Reading a nanobody interface through its mutations

The target is a stress-response A/B barrel domain-containing protein from Sordariomycetes, possibly one domain of it, and the binder is a nanobody. All structures here are computed, and every effect on binding is a model's judgment of the interface rather than a measurement.

Target sequence: MAFTRIGLIALADDVKRDEAITRFSNFANDCKKEDGQTYIVASKASKCQVLTDVPGSQPWTVVYEITFANEADMEYYQTKDPIYQELMRQAAEGKATGFIAVSATGF

Starting nanobody: QVQLVESGGGLVQAGGSLRLSCAASGFTFRLNVMAWYRQAPGKEREWVAAIMNDGDSAKYADSVKGRFTISRDNAKNTVYLQMNSLKPEDTAVYYCYVLLARPYWGQGTQVTVSA

Structure prediction before any mutation:
């Protein structure tokens, strides 16, 4: 049963936004477990536009979709994957002003 | 509701040590990078240190490397900052930080280092 992770990132800087799009788009090829094997089924990312803007909304500029074969692989991504961990560190240093992610099955 | 509550600040002489704590609630602590920032009077808030989800991987601003140690206890939802060899230029309000759908900050704890 496939798990789909869909996320939004608030990156106002055009250069950082485009870099994030490239990085997330390549996760299926770049993210690997300790044995060197890839584990992400598919990944893609794009610029996005907020359509339902309300006061206090983040300026969401990146949307991504990552497909995992199972929940254990999504857990590995969230807690162990060094590429994702480095991106989270950069966000915590002020690169981004928000992120949100959801997961769904059968999507 | 997300809450970050810092403690452990105070007045200390140069060369001394303090340990800051931040109790976190209202989000999944173990899945998020935690950080410390600080703000000195008249200056912009600056990043000090971050600790990854795994609890072992930490990064530091150059100005504090070798003197400060960030750590976390996922069972207690708490992040720590051990500050050694303190200098007057470390005087600031120290803030616990997490980035979720928006930035979240604690109230801050004052650290004052006297010459």
């Amino acid at each position: 049963m496939a798990f789909t992770r869909i996320g939004l990132i608030a990156l106002a800087d055009d250069v950082k936004r485009d870099e994030a799009i490239t990085r997330f788009s390549n996760f299926a090829n770049d993210c690997k477990k300790e044995d060197g094997q890839t584990y992400i089924v598919a990944s893609k990312a794009s610029k996005c536009q907020v359509l339902t803007d309300v006061p206090g909304s983040q300026p969401w500029t990146v949307v991504y979709e990552i497909t995992f074969a199972n929940e254990a692989d999504m857990e590995y991504y969230q807690t162990k994957d060094p590429i994702y961990q480095e991106l989270m560190r950069q966000a915590a240093e002020g690169k981004a002003t928000g992120f949100i992610a959801v997961s769904a099955t059968g999507f | 509701q997300v809450q970050l509550v810092e403690s452990g600040g105070g007045l200390v002489q140069a060369g001394g040590s303090l340990r800051l704590s931040c109790a976190a609630s209202g989000f999944t602590f173990r899945l998020n990078v935690m950080a410390w920032y600080r703000q000195a009077p008249g200056k912009e808030r600056e990043w000090v240190a971050a600790i990854m989800n795994d609890g072992d991987s930490a990064k530091y601003a150059d100005s504090v490397k070798g003197r400060f140690t960030i750590s976390r206890d996922n069972a207690k939802n708490t992040v720590y900052l051990q500050m050694n060899s303190l200098k007057p230029e470390d005087t600031a309000v120290y803030y616990c930080y997490v980035l979720l759908a928006r930035p979240y900050w604690g109230q801050g704890t004052q650290v004052t280092v006297s010459a």

Numbering runs sequentially along each chain, not by an antibody scheme. Target residues are marked as such, and all others are the binder's.

At the start, CDR1 and CDR2 lie against a helical stretch of the target. R30 forms a salt bridge with target E75, L31 and N53 meet target Q78, and M52 and K59 rest on target R89. Framework Y37 hydrogen-bonds to the backbone of target A92, E93 and G94. CDR3 follows a target strand, with L99 nestled among target A91 and A96 to F99, and L100 and A101 bonding backbone to backbone with target F99. Each step mutates the current lead, initially this design.

Problem: Is predicted binding gained or reduced with Y97G and A101L in CDR3?

Solution: Neither; it is about unchanged, so the lead stays. Glycine gives up the tyrosine's contact with target A92, and Y37 loses two hydrogen bonds. L101 drops its bond to target F99 but packs against target W60 and I100, while D54 pairs with target K80. Gains and losses may cancel.

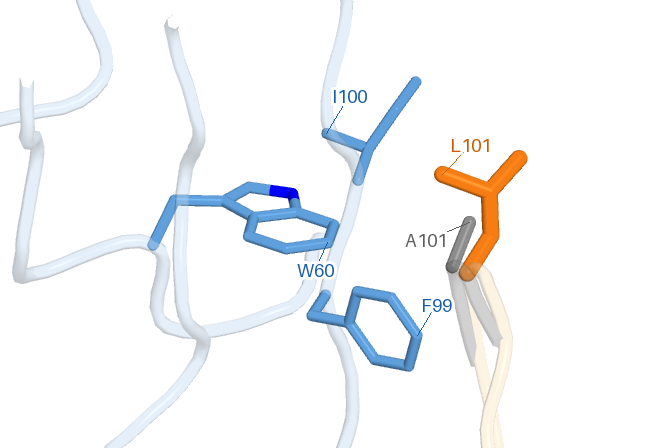
A101L beside target W60, F99 and I100, with the old side chain gray, the new one orange and target residues blue. Dashes in these pictures mark polar contacts in a single prediction; a bond that most other predictions lack is treated as absent in the text.

Problem: Do A35L in CDR1 and L99F in CDR3 make the binder bind better in the model?

Solution: No, predicted binding is far worse, and both are dropped. The model cannot place the binder reliably. A35 only grazed target A92 and L99 was closely surrounded, so either larger side chain might crowd the interface.

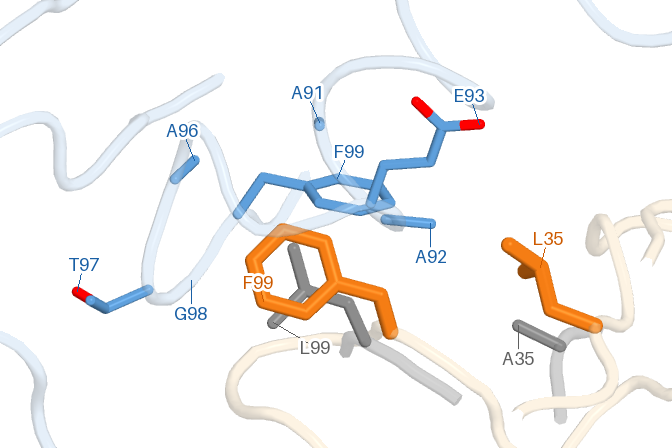
L99F and A35L with target A91 to E93 and A96 to F99.

Problem: Do L100Q and A101D in CDR3 undermine the current lead's predicted binding?

Solution: No, they build on it greatly, and this becomes the lead. Q100 keeps the backbone bond to target F99. D101 keeps the one to target Q58 and adds packing on target I100, though its own bond to target F99 is absent in this model. V33 gains contact with target R89. Polar side chains may suit this strand edge, but these modest changes do not explain so large a gain.

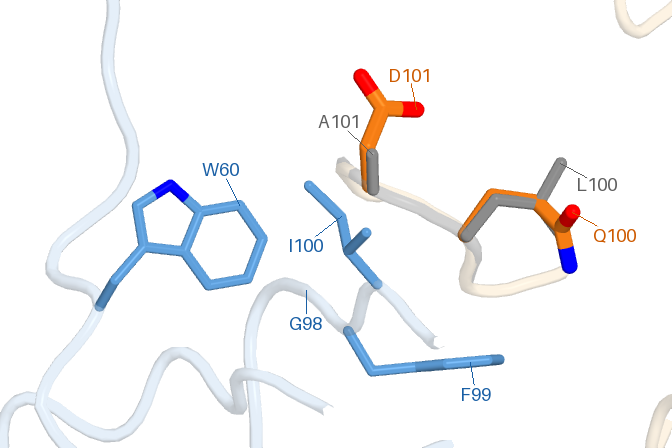
A101D and L100Q near target W60, G98, F99 and I100.

Problem: Is the variant with M52G and N53S in CDR2 predicted to bind worse than the current lead?

Solution: No, it is better, and both carry forward. Glycine surrenders most of the methionine's packing on target Q85 and R89. Serine keeps the bond to the target Q78 backbone and adds side-chain and backbone bonds to target Q85. Nearby, D54 pairs with target K80 and S57 bonds to target R89, suggesting that the loop settles into a better polar fit.

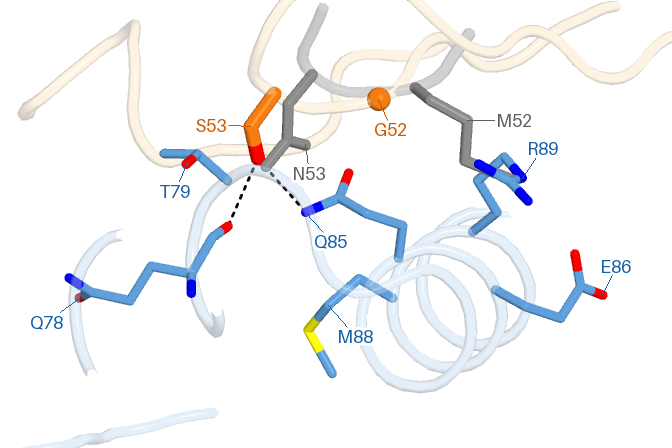
N53S and M52G near target Q78, Q85 and R89.

Problem: How is the computed favorability of binding affected by A35S in CDR1 and Y97F in CDR3?

Solution: It goes down, and the lead stands. One hydroxyl is added and another removed, yet position 35 still brushes target A92 and position 97 still packs against it. The contacts leave the loss unexplained.

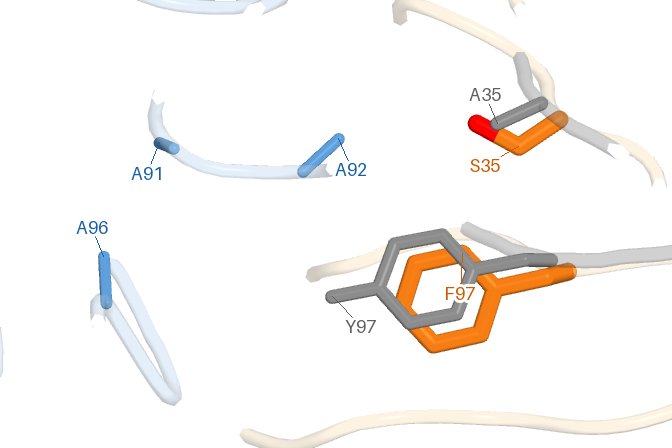
Y97F and A35S beside target A91, A92 and A96.

Problem: Is predicted binding gained or reduced with S53D in CDR2 and L99I in CDR3?

Solution: Sharply reduced, with no dependable bound structure, so neither is kept. Aspartate may disturb serine's bonds to target Q78 and Q85, particularly as it cannot donate to a backbone carbonyl. Isoleucine branches closer to the backbone and may fit leucine's niche poorly.

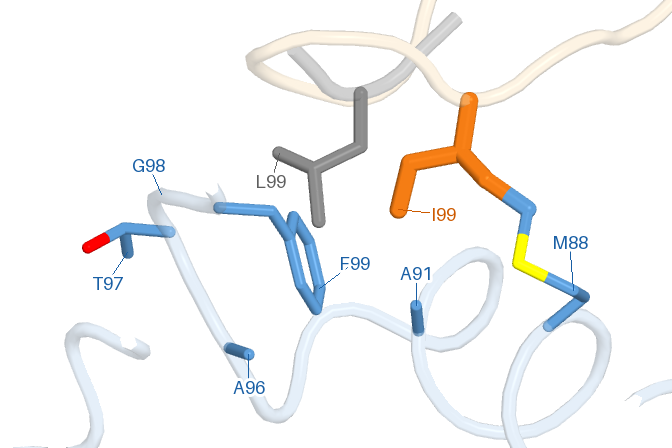
L99I among target M88, A91 and A96 to F99.

Problem: Do R30I in CDR1 and D54Y in CDR2 improve modelled binding?

Solution: No, it is far worse, and the lead is retained. The salt bridges to target E75 and K80 both vanish, and S53 loses its bond to target Q78. I30 scarcely reaches target T79, while Y54 lies on target T79 and K80. Packing seems a poor substitute for charge pairing here.

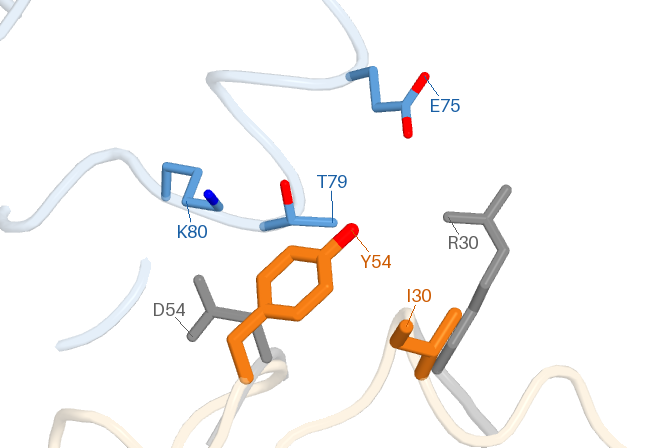
D54Y and R30I near target E75, T79 and K80.

Problem: Do G52I and S53Q in CDR2 undermine the current lead's expected binding?

Solution: No, they keep pace, without replacing it. Glutamine holds the bond to the target Q78 backbone but loses serine's bonds to target Q85. Isoleucine now packs on that same residue, and V33 regains target A92, which may compensate.

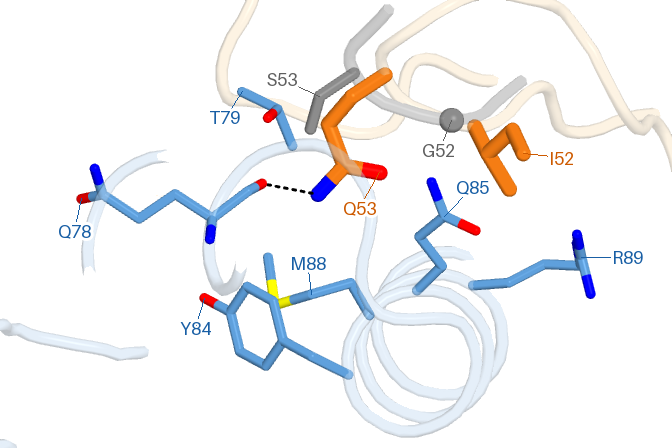
S53Q and G52I near target Q78, Q85 and R89.

Problem: Is the variant with L31F in CDR1 and S57G in CDR2 predicted to bind worse than the current lead?

Solution: No, it is better and takes the lead. Where leucine touched only target Q78, the broad ring spans target E75, Q78 and T79. G57 bonds to target R89 through its backbone, replacing serine's side-chain bond. These changes apparently outweigh the loss of the S53 bond to target Q78.

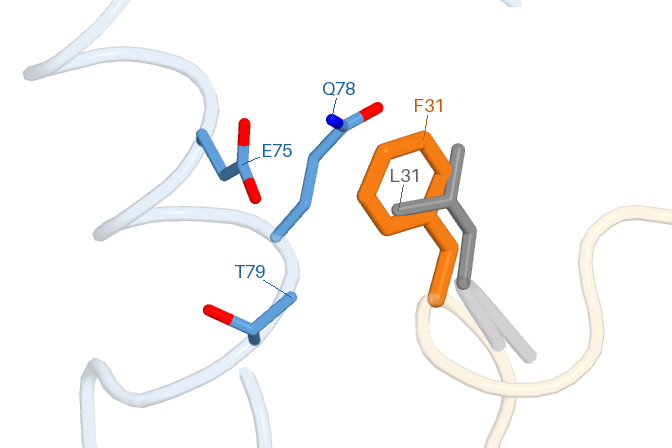
L31F against target E75, Q78 and T79.

Problem: How is the computed favorability of binding affected by D54Y and K59L in CDR2?

Solution: It falls steeply, and both are discarded. Leucine packs on target R89 as lysine did, while tyrosine trades the salt bridge with target K80 for simple contact. Both D54Y variants fare badly, which points to that bridge, although neither isolates it.

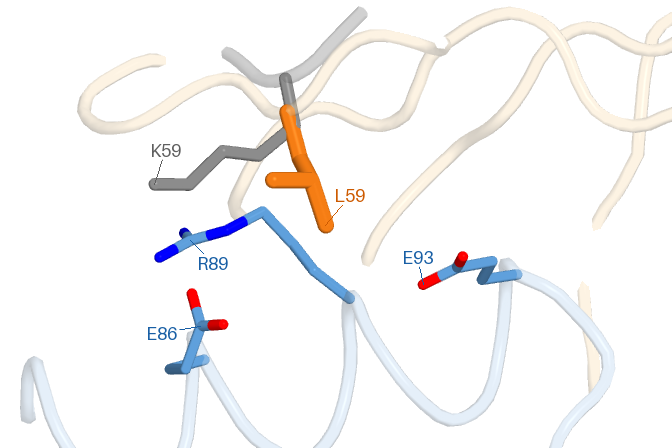
K59L near target E86, R89 and E93.

Problem: Is predicted binding gained or reduced with R102K and P103R in CDR3?

Solution: Reduced, so the lead holds. Position 102 stays at the fringe of target Q58, T97 and G98. R103 packs more closely on target T97 than proline and bonds to the target G94 backbone, and S53 recovers its bond to target Q78. The added contacts cannot explain a decline; losing proline's rigidity might.

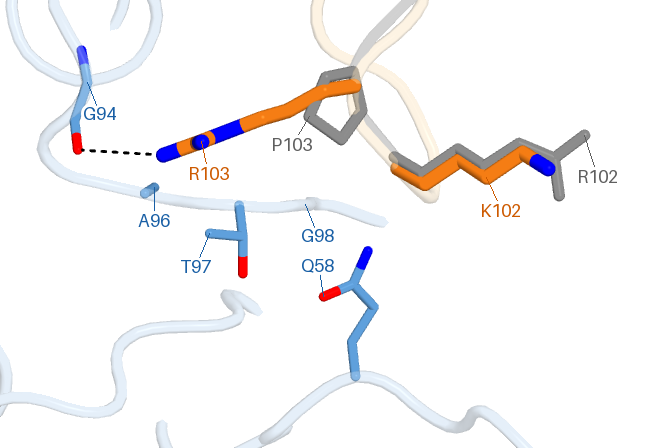
P103R and R102K near target Q58, G94, T97 and G98.

Problem: Do G52H in CDR2 and Q100P in CDR3 strengthen modelled binding?

Solution: No, it is far weaker, and neither stays. No convincing complex emerges. Proline lacks the amide hydrogen used in strand pairing and could disrupt the link to target F99. Histidine might also fit badly near target Q85 and R89, though isoleucine was accommodated there.

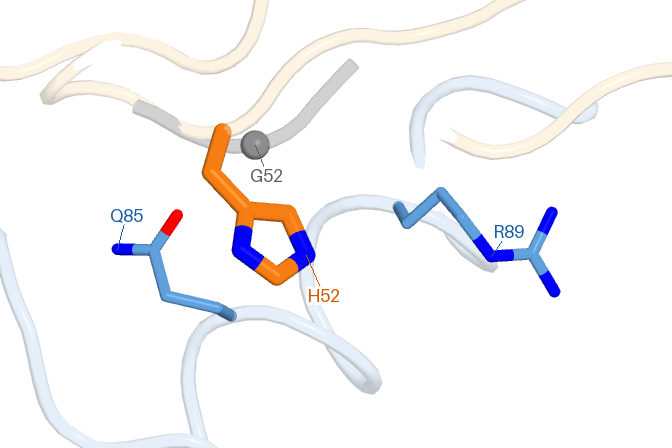
G52H beside target Q85 and R89.

Problem: Do F31Y in CDR1 and D101Q in CDR3 undermine the current lead's predicted binding?

Solution: No, they roughly match it, and the lead is unchanged. Tyrosine keeps the ring's packing and adds a hydrogen bond to target E75. Glutamine reproduces what aspartate does in the current lead, bonding through its backbone to target Q58 and F99 and packing on target I100. A negative charge at 101 therefore seems dispensable.

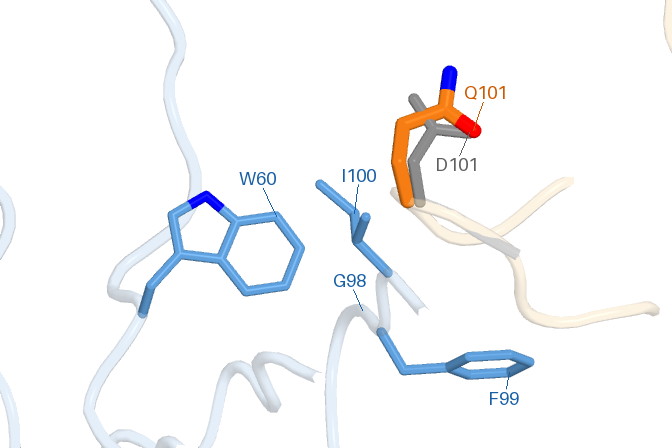
D101Q near target W60, G98, F99 and I100.

Problem: Is the variant with G57S in CDR2 and Q100R in CDR3 predicted to bind worse than the current lead?

Solution: Yes, worse, and it is set aside. Serine bonds to target R89 in place of glycine's backbone, and arginine preserves the pairing with target F99. However, K59 slips off target R89 and D101 off target I100, so the cost may lie in shifted neighbors.

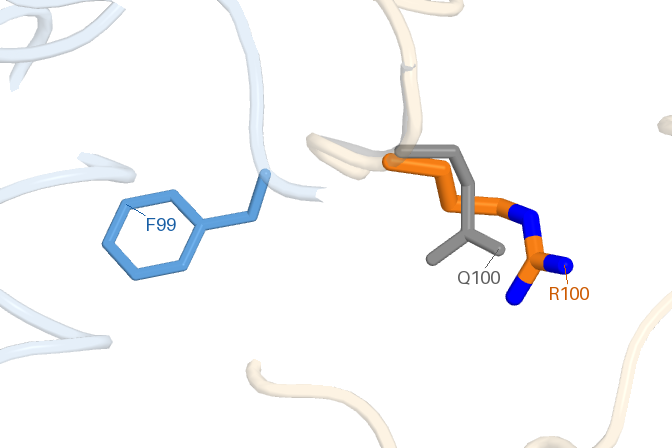
Q100R beside target F99.

Problem: How is the computed favorability of binding affected by Y97D and L99I in CDR3?

Solution: It goes down, leaving the lead in place. Aspartate loses hold of target A92. Isoleucine keeps target A91 and F99 but leaves target A96 to G98 for target M88 and A92. Y37 loses two hydrogen bonds and G57 one, and new contacts from R45, A50 and S53 apparently do not make up for this rearrangement.

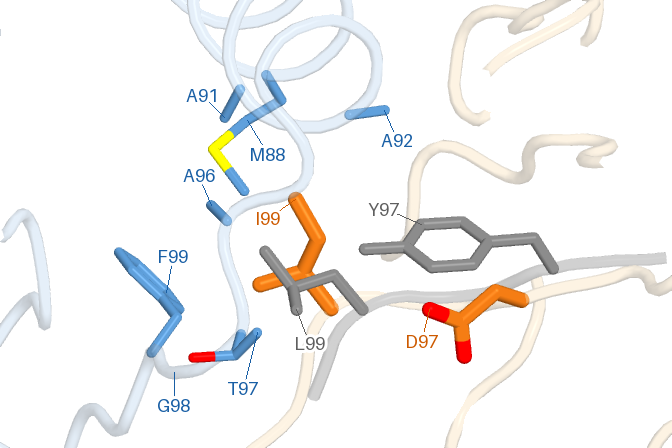
L99I and Y97D among target M88, A91, A92 and A96 to F99.

Problem: Is predicted binding gained or reduced with K59S in CDR2 and D101N in CDR3?

Solution: Reduced, and neither is adopted. The short serine hardly reaches target R89, and G57 loses its bond there, although A50 makes contact. Asparagine retains both backbone bonds but not the packing on target I100. Either loss could matter.

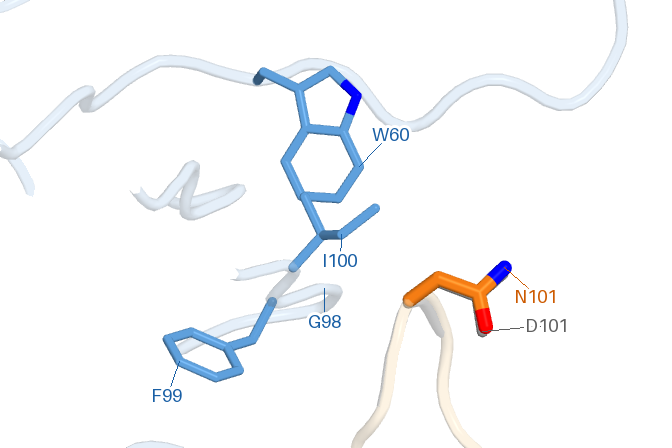
D101N near target W60, G98, F99 and I100.

Problem: Do R30L and F31Y in CDR1 make the binder bind better in the model?

Solution: No, predicted binding is worse, so the lead remains. Y31 again adds a bond to target E75, but leucine exchanges arginine's salt bridge with that residue for packing on target T79. Since F31Y appeared earlier without a net loss, the missing bridge is the likelier cause.

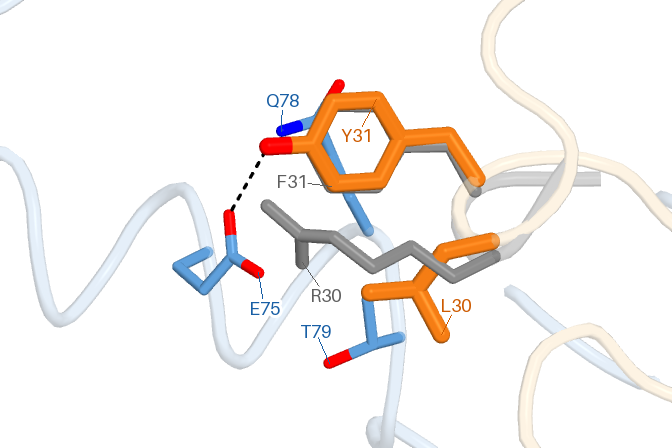
F31Y and R30L against target E75, Q78 and T79.

Problem: Do R30W in CDR1 and D101Y in CDR3 undermine the current lead's predicted binding?

Solution: Yes, severely, and both are rejected. Tryptophan covers target E75 and T79 without a salt bridge, and F31 loses target T79. Y101 reaches target W60 and stays bonded to target F99, but gives up target Q58 and I100. Both rings may displace more useful interactions.

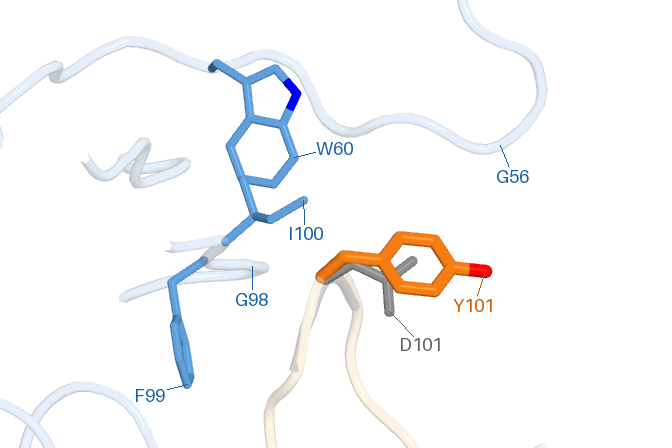
D101Y near target W60, G98, F99 and I100.

The best design overall carries L31F, M52G, N53S, S57G, L100Q and A101D. It has a confidently modelled interface and is predicted to bind far better than the start.

Final nanobody: QVQLVESGGGLVQAGGSLRLSCAASGFTFRFNVMAWYRQAPGKEREWVAAIGSDGDGAKYADSVKGRFTISRDNAKNTVYLQMNSLKPEDTAVYYCYVLQDRPYWGQGTQVTVSA

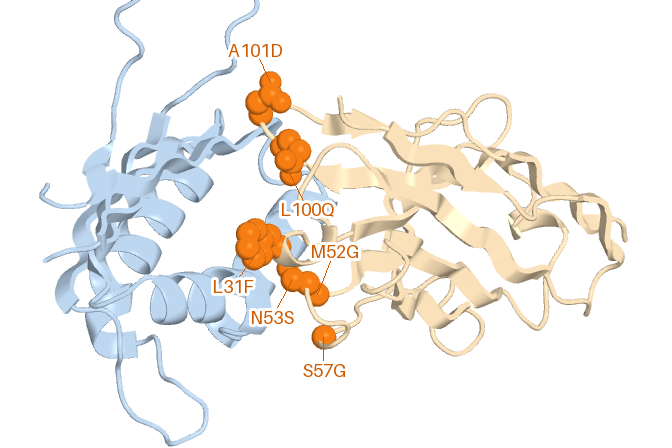
The final complex, with the target pale blue, the binder pale orange and side chains that differ from the start as orange spheres.

Because the mutations came in pairs, preferences at single positions are inferences. Along the target's helices, the predictions favor complementary charges: R30 facing target E75, and D54 facing target K80. They also favor an aromatic ring at 31 over target E75, Q78 and T79, and a compact CDR2 with G52, S53 bonding to target Q85, and G57 and the long K59 meeting target R89. Isoleucine at 52 with glutamine at 53 does about as well.

Toward the strand, they favor keeping Y37 bonded to the target backbone, leucine at 99, and the polar pair Q100 and D101 set against target F99, with glutamine apparently acceptable at 101. They disfavor uncharged, hydrophobic replacements at 30 and 54, and cast doubt on reshaping L99, putting proline at 100 or removing it from 103. Extra contacts alone do not ensure better predicted binding, especially when a salt bridge is the price.